# Substitutions in a nanobody against a metagenomic peptidase

The target is a peptidase from metagenomes, possibly a single domain of it: MRGIAIKQLTECVPGGSEDYRAGYILKFNYDVDAVEQLKKLVPHTHREWHPDAHFWWVSEEYENVLTKMFGNFEALTKWQGKLL

The starting nanobody, numbered sequentially along its chain: QVQLVESGGGLVQAGGSLRLSCAASGFTSSVWRMEWYRQAPGKEREGVAGIRPSGHGTRYADSVKGRFTISRDNAKNTVYLQMNSLKPEDTAVYYCNVILTRRPGGFDIYWGQGTQVTVSA

In silico complex, binder last:
Amino acid sequence: MRGIAIKQLTECVPGGSEDYRAGYILKFNYDVDAVEQLKKLVPHTHREWHPDAHFWWVSEEYENVLTKMFGNFEALTKWQGKLL
Amino acid sequence: QVQLVESGGGLVQAGGSLRLSCAASGFTSSVWRMEWYRQAPGKEREGVAGIRPSGHGTRYADSVKGRFTISRDNAKNTVYLQMNSLKPEDTAVYYCNVILTRRPGGFDIYWGQGTQVTVSA
Repeated sequence: MRGIAIKQLTECVPGGSEDYRAGYILKFNYDVDAVEQLKKLVPHTHREWHPDAHFWWVSEEYENVLTKMFGNFEALTKWQGKLL
Repeated sequence: QVQLVESGGGLVQAGGSLRLSCAASGFTSSVWRMEWYRQAPGKEREGVAGIRPSGHGTRYADSVKGRFTISRDNAKNTVYLQMNSLKPEDTAVYYCNVILTRRPGGFDIYWGQGTQVTVSA
């Protein structure tokens, strides 16, 4: 039986990569399992770790991965216009 | 400068159809998403539909699912909202937005002026 160790984001907002590709800026409390899963499921060409600001960028192409990994991903990203 | 041009609104009888267009221009940042919102008199602005340039992540308000379809033309940064089986309750000013990504940690949202949709009984 599979546990419900679904991870939680502390922040998820739109953001560009260093080469201006569209994606998500993710923050979550340090969790080695979450980092390992992210690296396993998202190719290195479609993610960035930004150590100074302590966030990940993940390409929009891998949104399905984020939906499965993070229980609150959909709630944080549904209507971006109303959050501003 | 960023510009959004909405068009396609008008007066239509219940059961009818309208197609809205929204063209975004004047920017070099990547489009993250374009969305349609609406605001009826005396009500708060509400999300209607959204789409990303990749075609993934289309979203609809429950009240319009099955009746409205959002689509896009990436070459023109234009989105369309096909509205079928219109009801008087769909009467509102419809607004388009564009969400642009900038450098990591940032985004901007720009809004159009809106287009009136009036659905008569």

All structures and binding outcomes here are computed predictions, not experimental measurements.

(1) The predicted consequence of G47->R/G105->V is weaker binding than that of the starting design. The binder gains a long cationic side chain in its framework and a branched one in CDR3, its third binding loop. Neither design has a reliable placement on the target, so contacts cannot explain the loss.

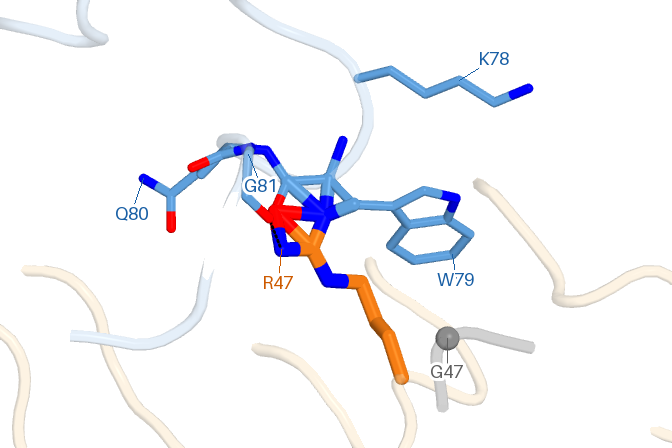
Binder substitution G47->R, with the old residue in gray, the new side chain in orange and target K78, W79, Q80 and G81 in blue. The close-ups each come from a single predicted structure, whose polar contacts are dashed; the text goes by what most predictions agree on, which may be fewer bonds.

(2) The binder with G47->V/T101->G should bind less avidly than the starting design. Valine adds hydrophobic bulk to the framework, while glycine removes a side chain from CDR3 and may loosen the loop. The binding geometry remains uncertain, and the two effects cannot be separated.

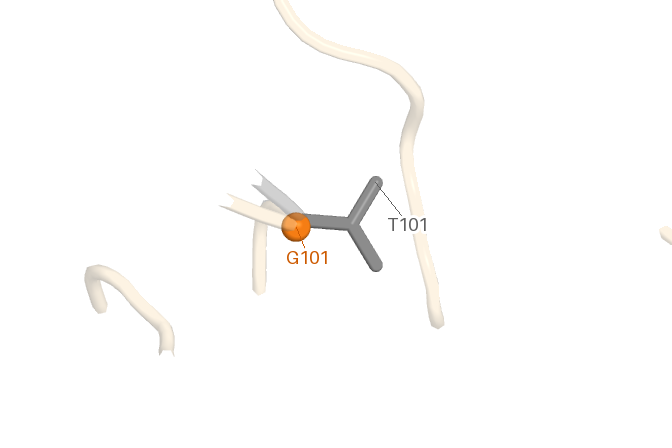
Binder substitution T101->G, with the old binder superimposed on the new pose.

(3) The S54->D mutant is predicted to bind worse than the starting design. This single substitution replaces a neutral hydroxyl in CDR2 with a carboxylate. The charge may be costly to bury or may meet repulsion, but no dependable contacts support either reading.

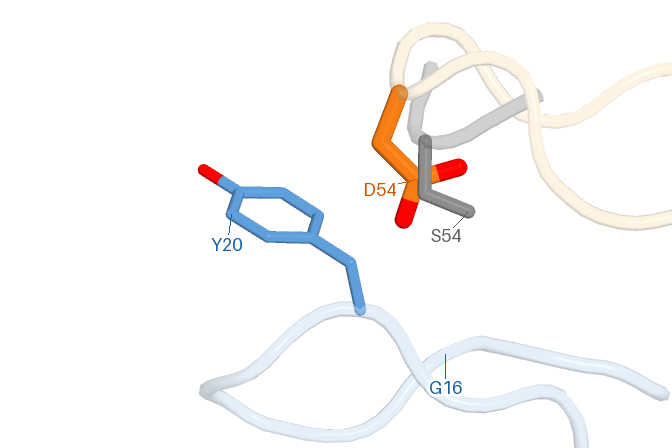
Binder substitution S54->D, shown with target G16 and Y20.

(4) G47->I/F107->Y is expected to weaken binding relative to the starting design. Isoleucine enlarges framework position 47, and tyrosine adds a polar hydroxyl to a CDR3 ring, without settling the binder on the target. Three replacements of G47 have now fared worse, though each comes with a second substitution.

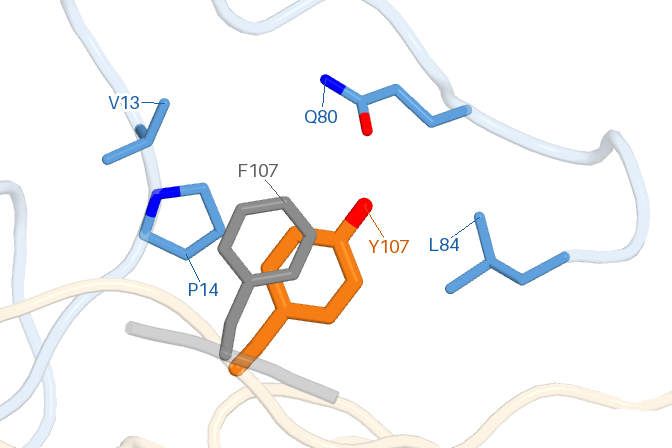
Binder substitution F107->Y, shown with target V13, P14, Q80 and L84.

(5) The computed consequence of I99->W/G105->M is weaker binding than that of the starting design. Both substitutions add large hydrophobic side chains to CDR3. The complex stays poorly defined, which suggests that extra nonpolar surface alone does not anchor this loop.

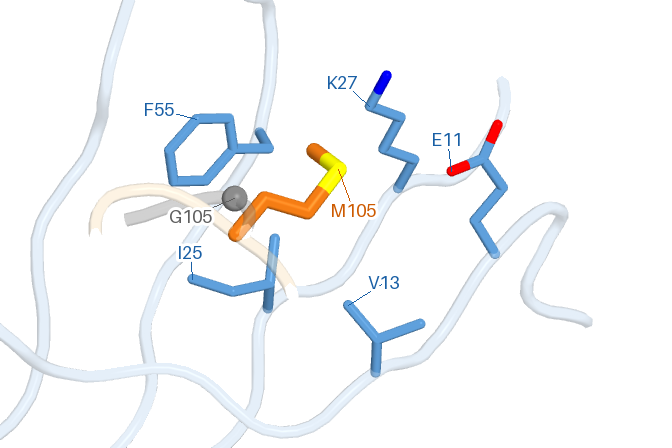
Binder substitution G105->M, shown with target E11, V13, I25, K27 and F55.

(6) With I99->N/P104->N, the binder should hold the target less tightly than the starting design does. Two nonpolar CDR3 residues become polar amides, and the loop loses the backbone restraint of proline. Either change could matter, but the modelled placement is too uncertain to tell.

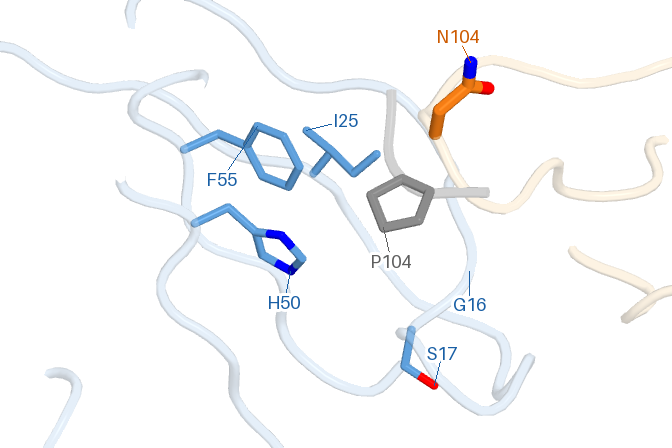
Binder substitution P104->N, shown with target G16, S17, I25, H50 and F55.

(7) The T101->S mutant is predicted to bind worse than the starting design. Serine keeps the hydroxyl of this CDR3 residue and drops only a methyl group. No trustworthy contacts are available, but the result agrees with mutant 2 in suggesting that position 101 benefits from some bulk.

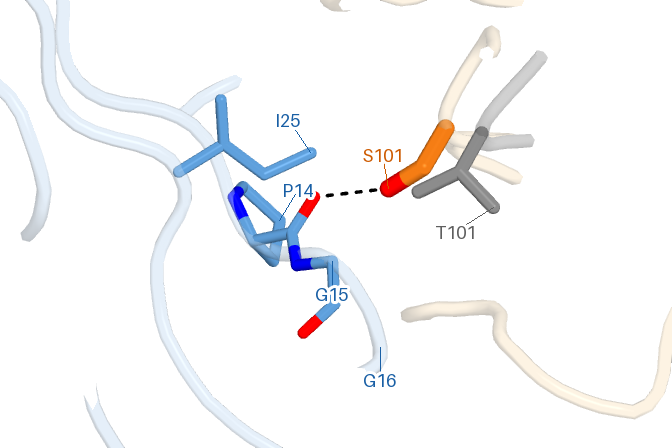
Binder substitution T101->S, shown with target P14, G15, G16 and I25.

(8) I99->L/F107->L is expected to reduce binding below that of the starting design. Both CDR3 positions stay hydrophobic, but one changes its branching and the other loses its aromatic ring. Shape may therefore matter as well as hydrophobicity, although there is no well-defined interface to confirm this.

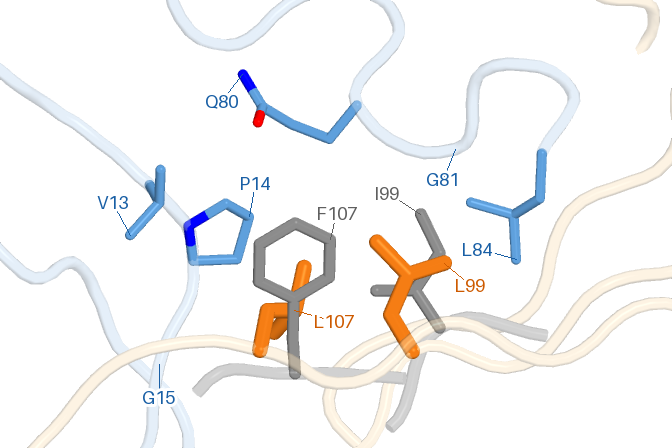
Binder substitutions I99->L/F107->L, shown with target V13, P14, G15, Q80, G81 and L84.

(9) The predicted consequence of A49->N/G50->H is binding about equal to that of the starting design. Contacts can now be assigned: binder H50, in CDR2, hydrogen-bonds to the backbone of target K78 and rests against target W79, which framework N49 only grazes. These contacts bring no clear advantage, so the starting design remains the best design so far.

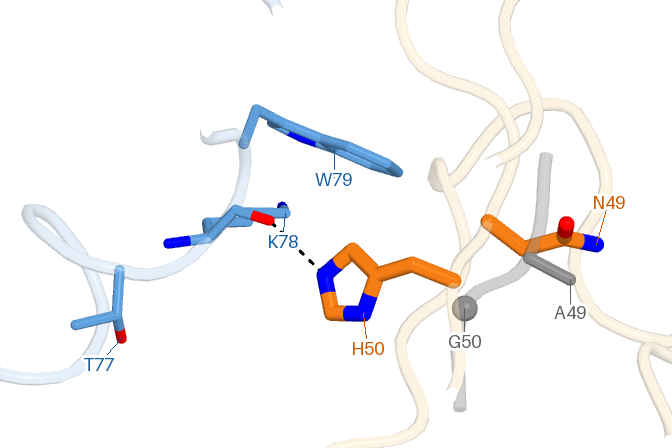
Binder substitutions A49->N/G50->H, shown with target T77, K78 and W79.

(10) The binder with G47->K/I109->V should bind less avidly than the starting design. Lysine puts a positive charge in the framework, and valine shortens a CDR3 side chain by one carbon. No reliable complex emerges to explain the result, which again fits a preference for glycine at 47 without proving it.

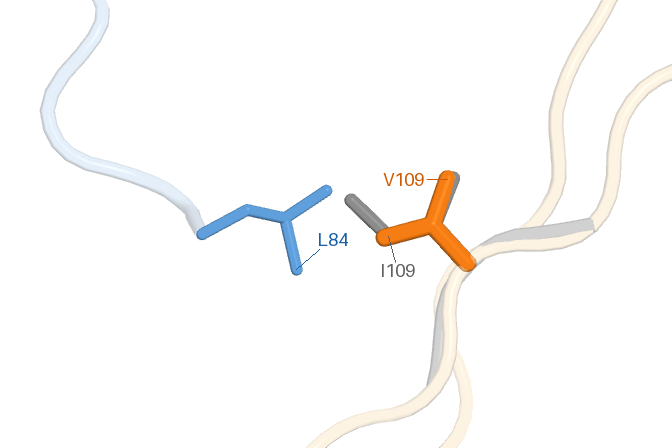
Binder substitution I109->V, shown with target L84.

(11) The S30->R mutant is predicted to bind better than the starting design. The binder now takes a defined position, in which R30 of CDR1 lies against target A22 and forms a salt bridge with target E60. Arginine offers reach and positive charge that serine lacks, plausibly helping to fix the binder beside this acidic residue. The substitution is carried forward.

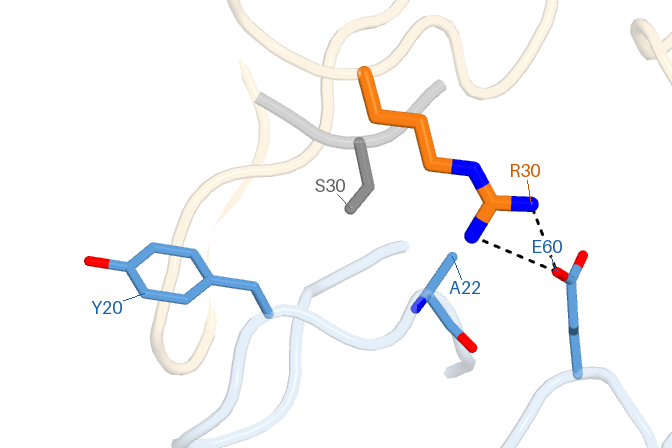
Binder substitution S30->R, shown with target Y20, A22 and E60.

(12) V48->I/R103->I is expected to weaken binding greatly relative to mutant 11, the best design so far. Before the change, R103 in CDR3 lies along target E18 and Y20, forms a salt bridge with E18, and hydrogen-bonds to Y20 and the E18 backbone. Framework V48 only brushes target W79. The mutant loses its defined placement and is discarded. Isoleucine cannot supply the polar bonds of arginine, making position 103 the likelier cause, although it is not tested alone.

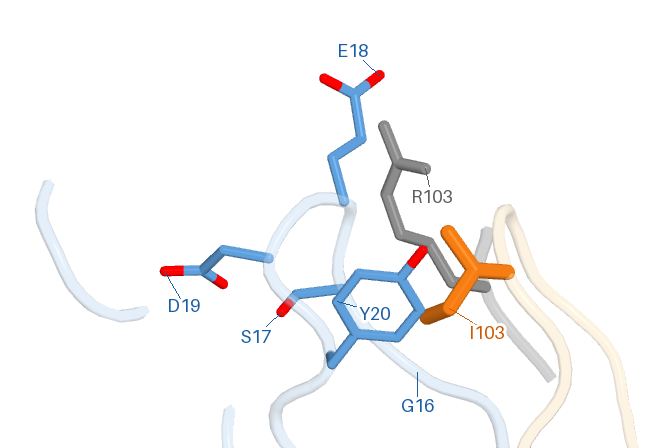
Binder substitution R103->I, shown with target G16, S17, E18, D19 and Y20.

(13) The computed consequence of R52->N/P104->I is much stronger binding than that of mutant 11. In CDR2, the salt bridges from R52 to target E60 and E63 give way to hydrogen bonds from N52 to target Y24 and E63. In CDR3, I104 keeps proline's packing against target E18 and H50 and adds backbone-to-backbone hydrogen bonds with target G16 and S17. Unlike proline, isoleucine has a backbone NH, which may help the loop pair with this strand.

Elsewhere, binder S54 gains a hydrogen bond to target E60, the backbone of binder G57 bonds to target E63, and binder R59 meets target E74. Binder R103 loses its hydrogen bond to target Y20. Both substitutions are kept, and their separate contributions are unknown.

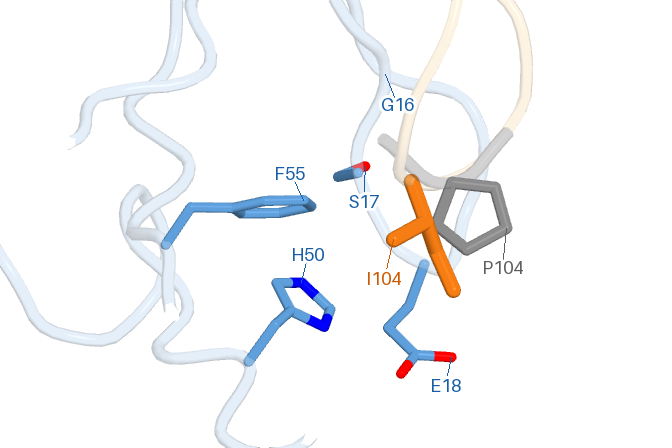
Binder substitution P104->I, shown with target G16, S17, E18, H50 and F55.

(14) The binder with S29->G/T101->Y is predicted to bind more avidly than mutant 13, the best design so far. In CDR3, T101 contacts target P14, G15 and A22, whereas the larger Y101 spreads over target G15, G16, Y20, R21 and A22 and hydrogen-bonds to the Y20 backbone. The small glycine and alanine residues plausibly leave room for a flat ring. In CDR1, S29 has no consistent contact, and G29 only skims target Y20.

Binder R30 gains packing against target Y20 and a hydrogen bond to its backbone, and binder R33 bonds to the backbone of target T77. The hydrogen bonds that binder N52 and G57 acquired in mutant 13 disappear, suggesting that they are dispensable. The contacts point toward Y101 without isolating it, and both substitutions are carried forward.

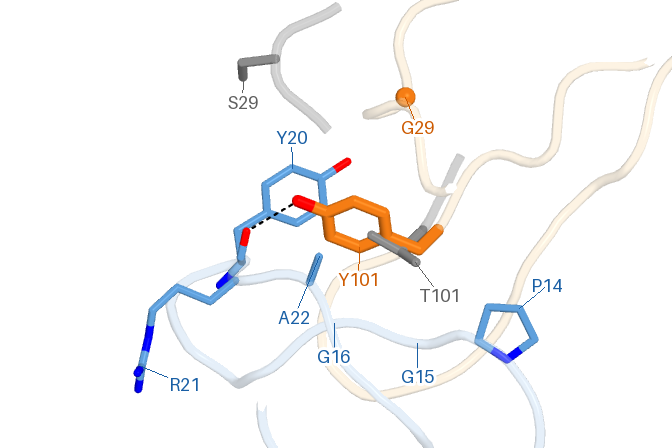
Binder substitutions S29->G/T101->Y, shown with target P14, G15, G16, Y20, R21 and A22.

(15) The I99->T/I109->H mutant is predicted to bind far worse than mutant 14. Before the change, CDR3 residues I99 and I109 sit against target Q80 and G81, respectively. With more polar side chains at both positions, the binder can no longer be placed reliably. Nonpolar packing against this target loop may be important, and both isoleucines are retained.

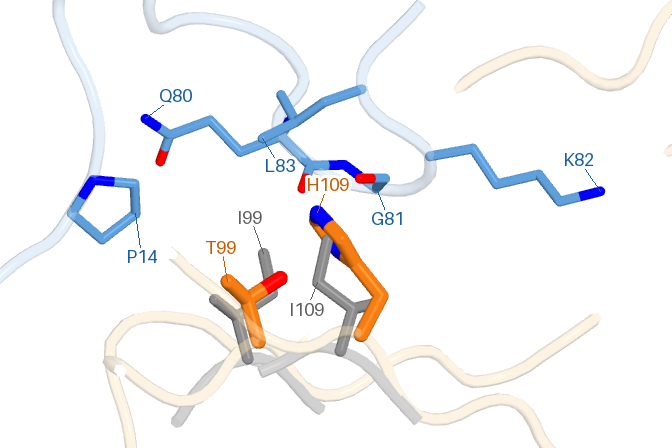
Binder substitutions I99->T/I109->H, shown with target P14, Q80, G81, K82 and L83.

(16) N97->L/Y101->F is expected to weaken binding sharply relative to mutant 14. CDR3 position 97 makes only marginal contact with target G81, before and after. Binder F101 still covers target G15, G16 and A22 and adds P14, but it loses the packing against Y20 and R21 and, lacking a hydroxyl, the bond to the Y20 backbone. Binder R30 also lets go of target Y20, and binder W32 of target P14.

New contacts from binder V31 and P53 to target A22, and from binder N52 to target E63, apparently fail to compensate. The tyrosine hydroxyl may organize this region, although a structural cost of L97 cannot be excluded. Neither substitution is kept.

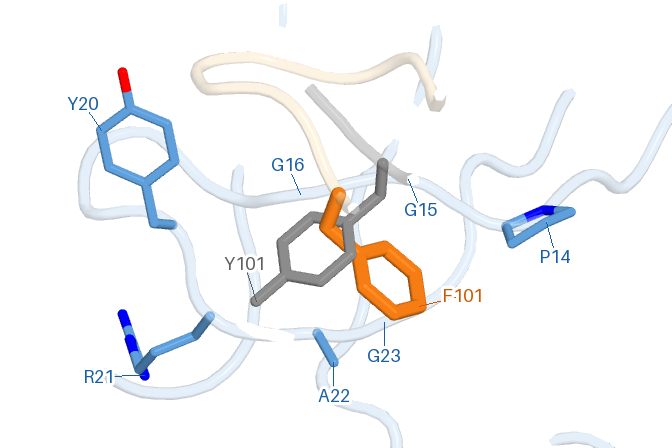
Binder substitution Y101->F, shown with target P14, G15, G16, Y20, R21, A22 and G23.

(17) The predicted consequence of I99->A/F107->V is much weaker binding than that of mutant 14. In that design, binder I99 contacts target Q80, and the ring of binder F107 lies against the hydrophobic target residues V13, P14 and L83. Shrinking both CDR3 side chains leaves no well-defined complex, plausibly because the smaller residues cannot fill the same space. The pair is discarded.

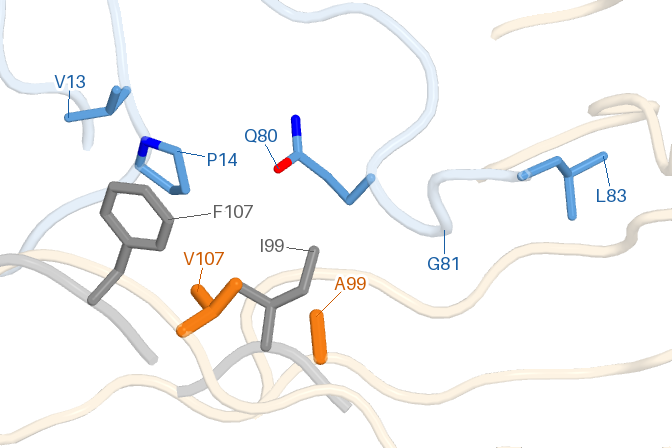
Binder substitutions I99->A/F107->V, shown with target V13, P14, Q80, G81 and L83.

The best design overall is mutant 14, which carries S29->G/S30->R/R52->N/T101->Y/P104->I. Its interface is modelled with confidence, and it is predicted to bind far better than the starting design.

Its sequence is: QVQLVESGGGLVQAGGSLRLSCAASGFTGRVWRMEWYRQAPGKEREGVAGINPSGHGTRYADSVKGRFTISRDNAKNTVYLQMNSLKPEDTAVYYCNVILYRRIGGFDIYWGQGTQVTVSA

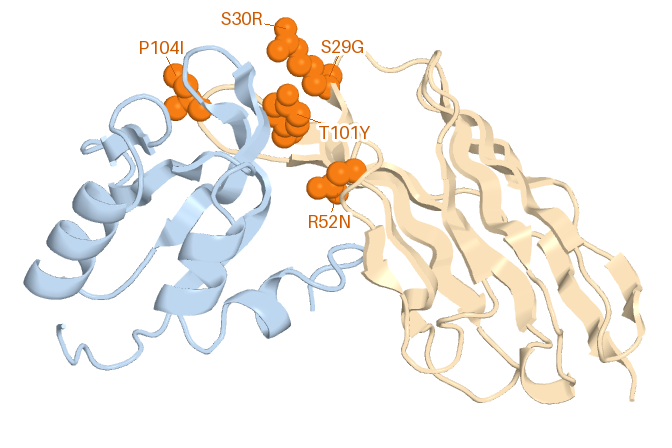
The whole final complex, with the target in pale blue, the binder in pale orange and side chains that differ from the start as orange spheres.

The predictions favor a binder that engages two regions of the target, making extensive use of their backbone. Along target V13 to Y24, they favor a hydroxyl-bearing ring at binder position 101 and a long hydrogen-bond donor, arginine, at 30, both reaching the backbone of target Y20. Binder R102, I104 and G105 pair their backbones with target G16, which argues against proline at 104. Arginine appears suited to binder position 103, beside target E18 and Y20, and a large nonpolar ring to 107, against target V13, P14 and L83.

Along target T77 to L83, binder R33, E35, Y37 and Y60 supply hydrogen bonds, while binder R59, I99, I109 and W111 supply packing. Binder W32 bridges the two regions. Of these residues, only I99 and I109 are varied, and the predictions favor keeping isoleucine at both.

The predictions disfavor serine at 101 and aspartate at 54, each tested alone in the starting design. On the less direct evidence of paired substitutions, they also disfavor replacing G47 or G105, removing the charge at 103 or the hydroxyl at 101, and making positions 99, 107 or 109 smaller or more polar.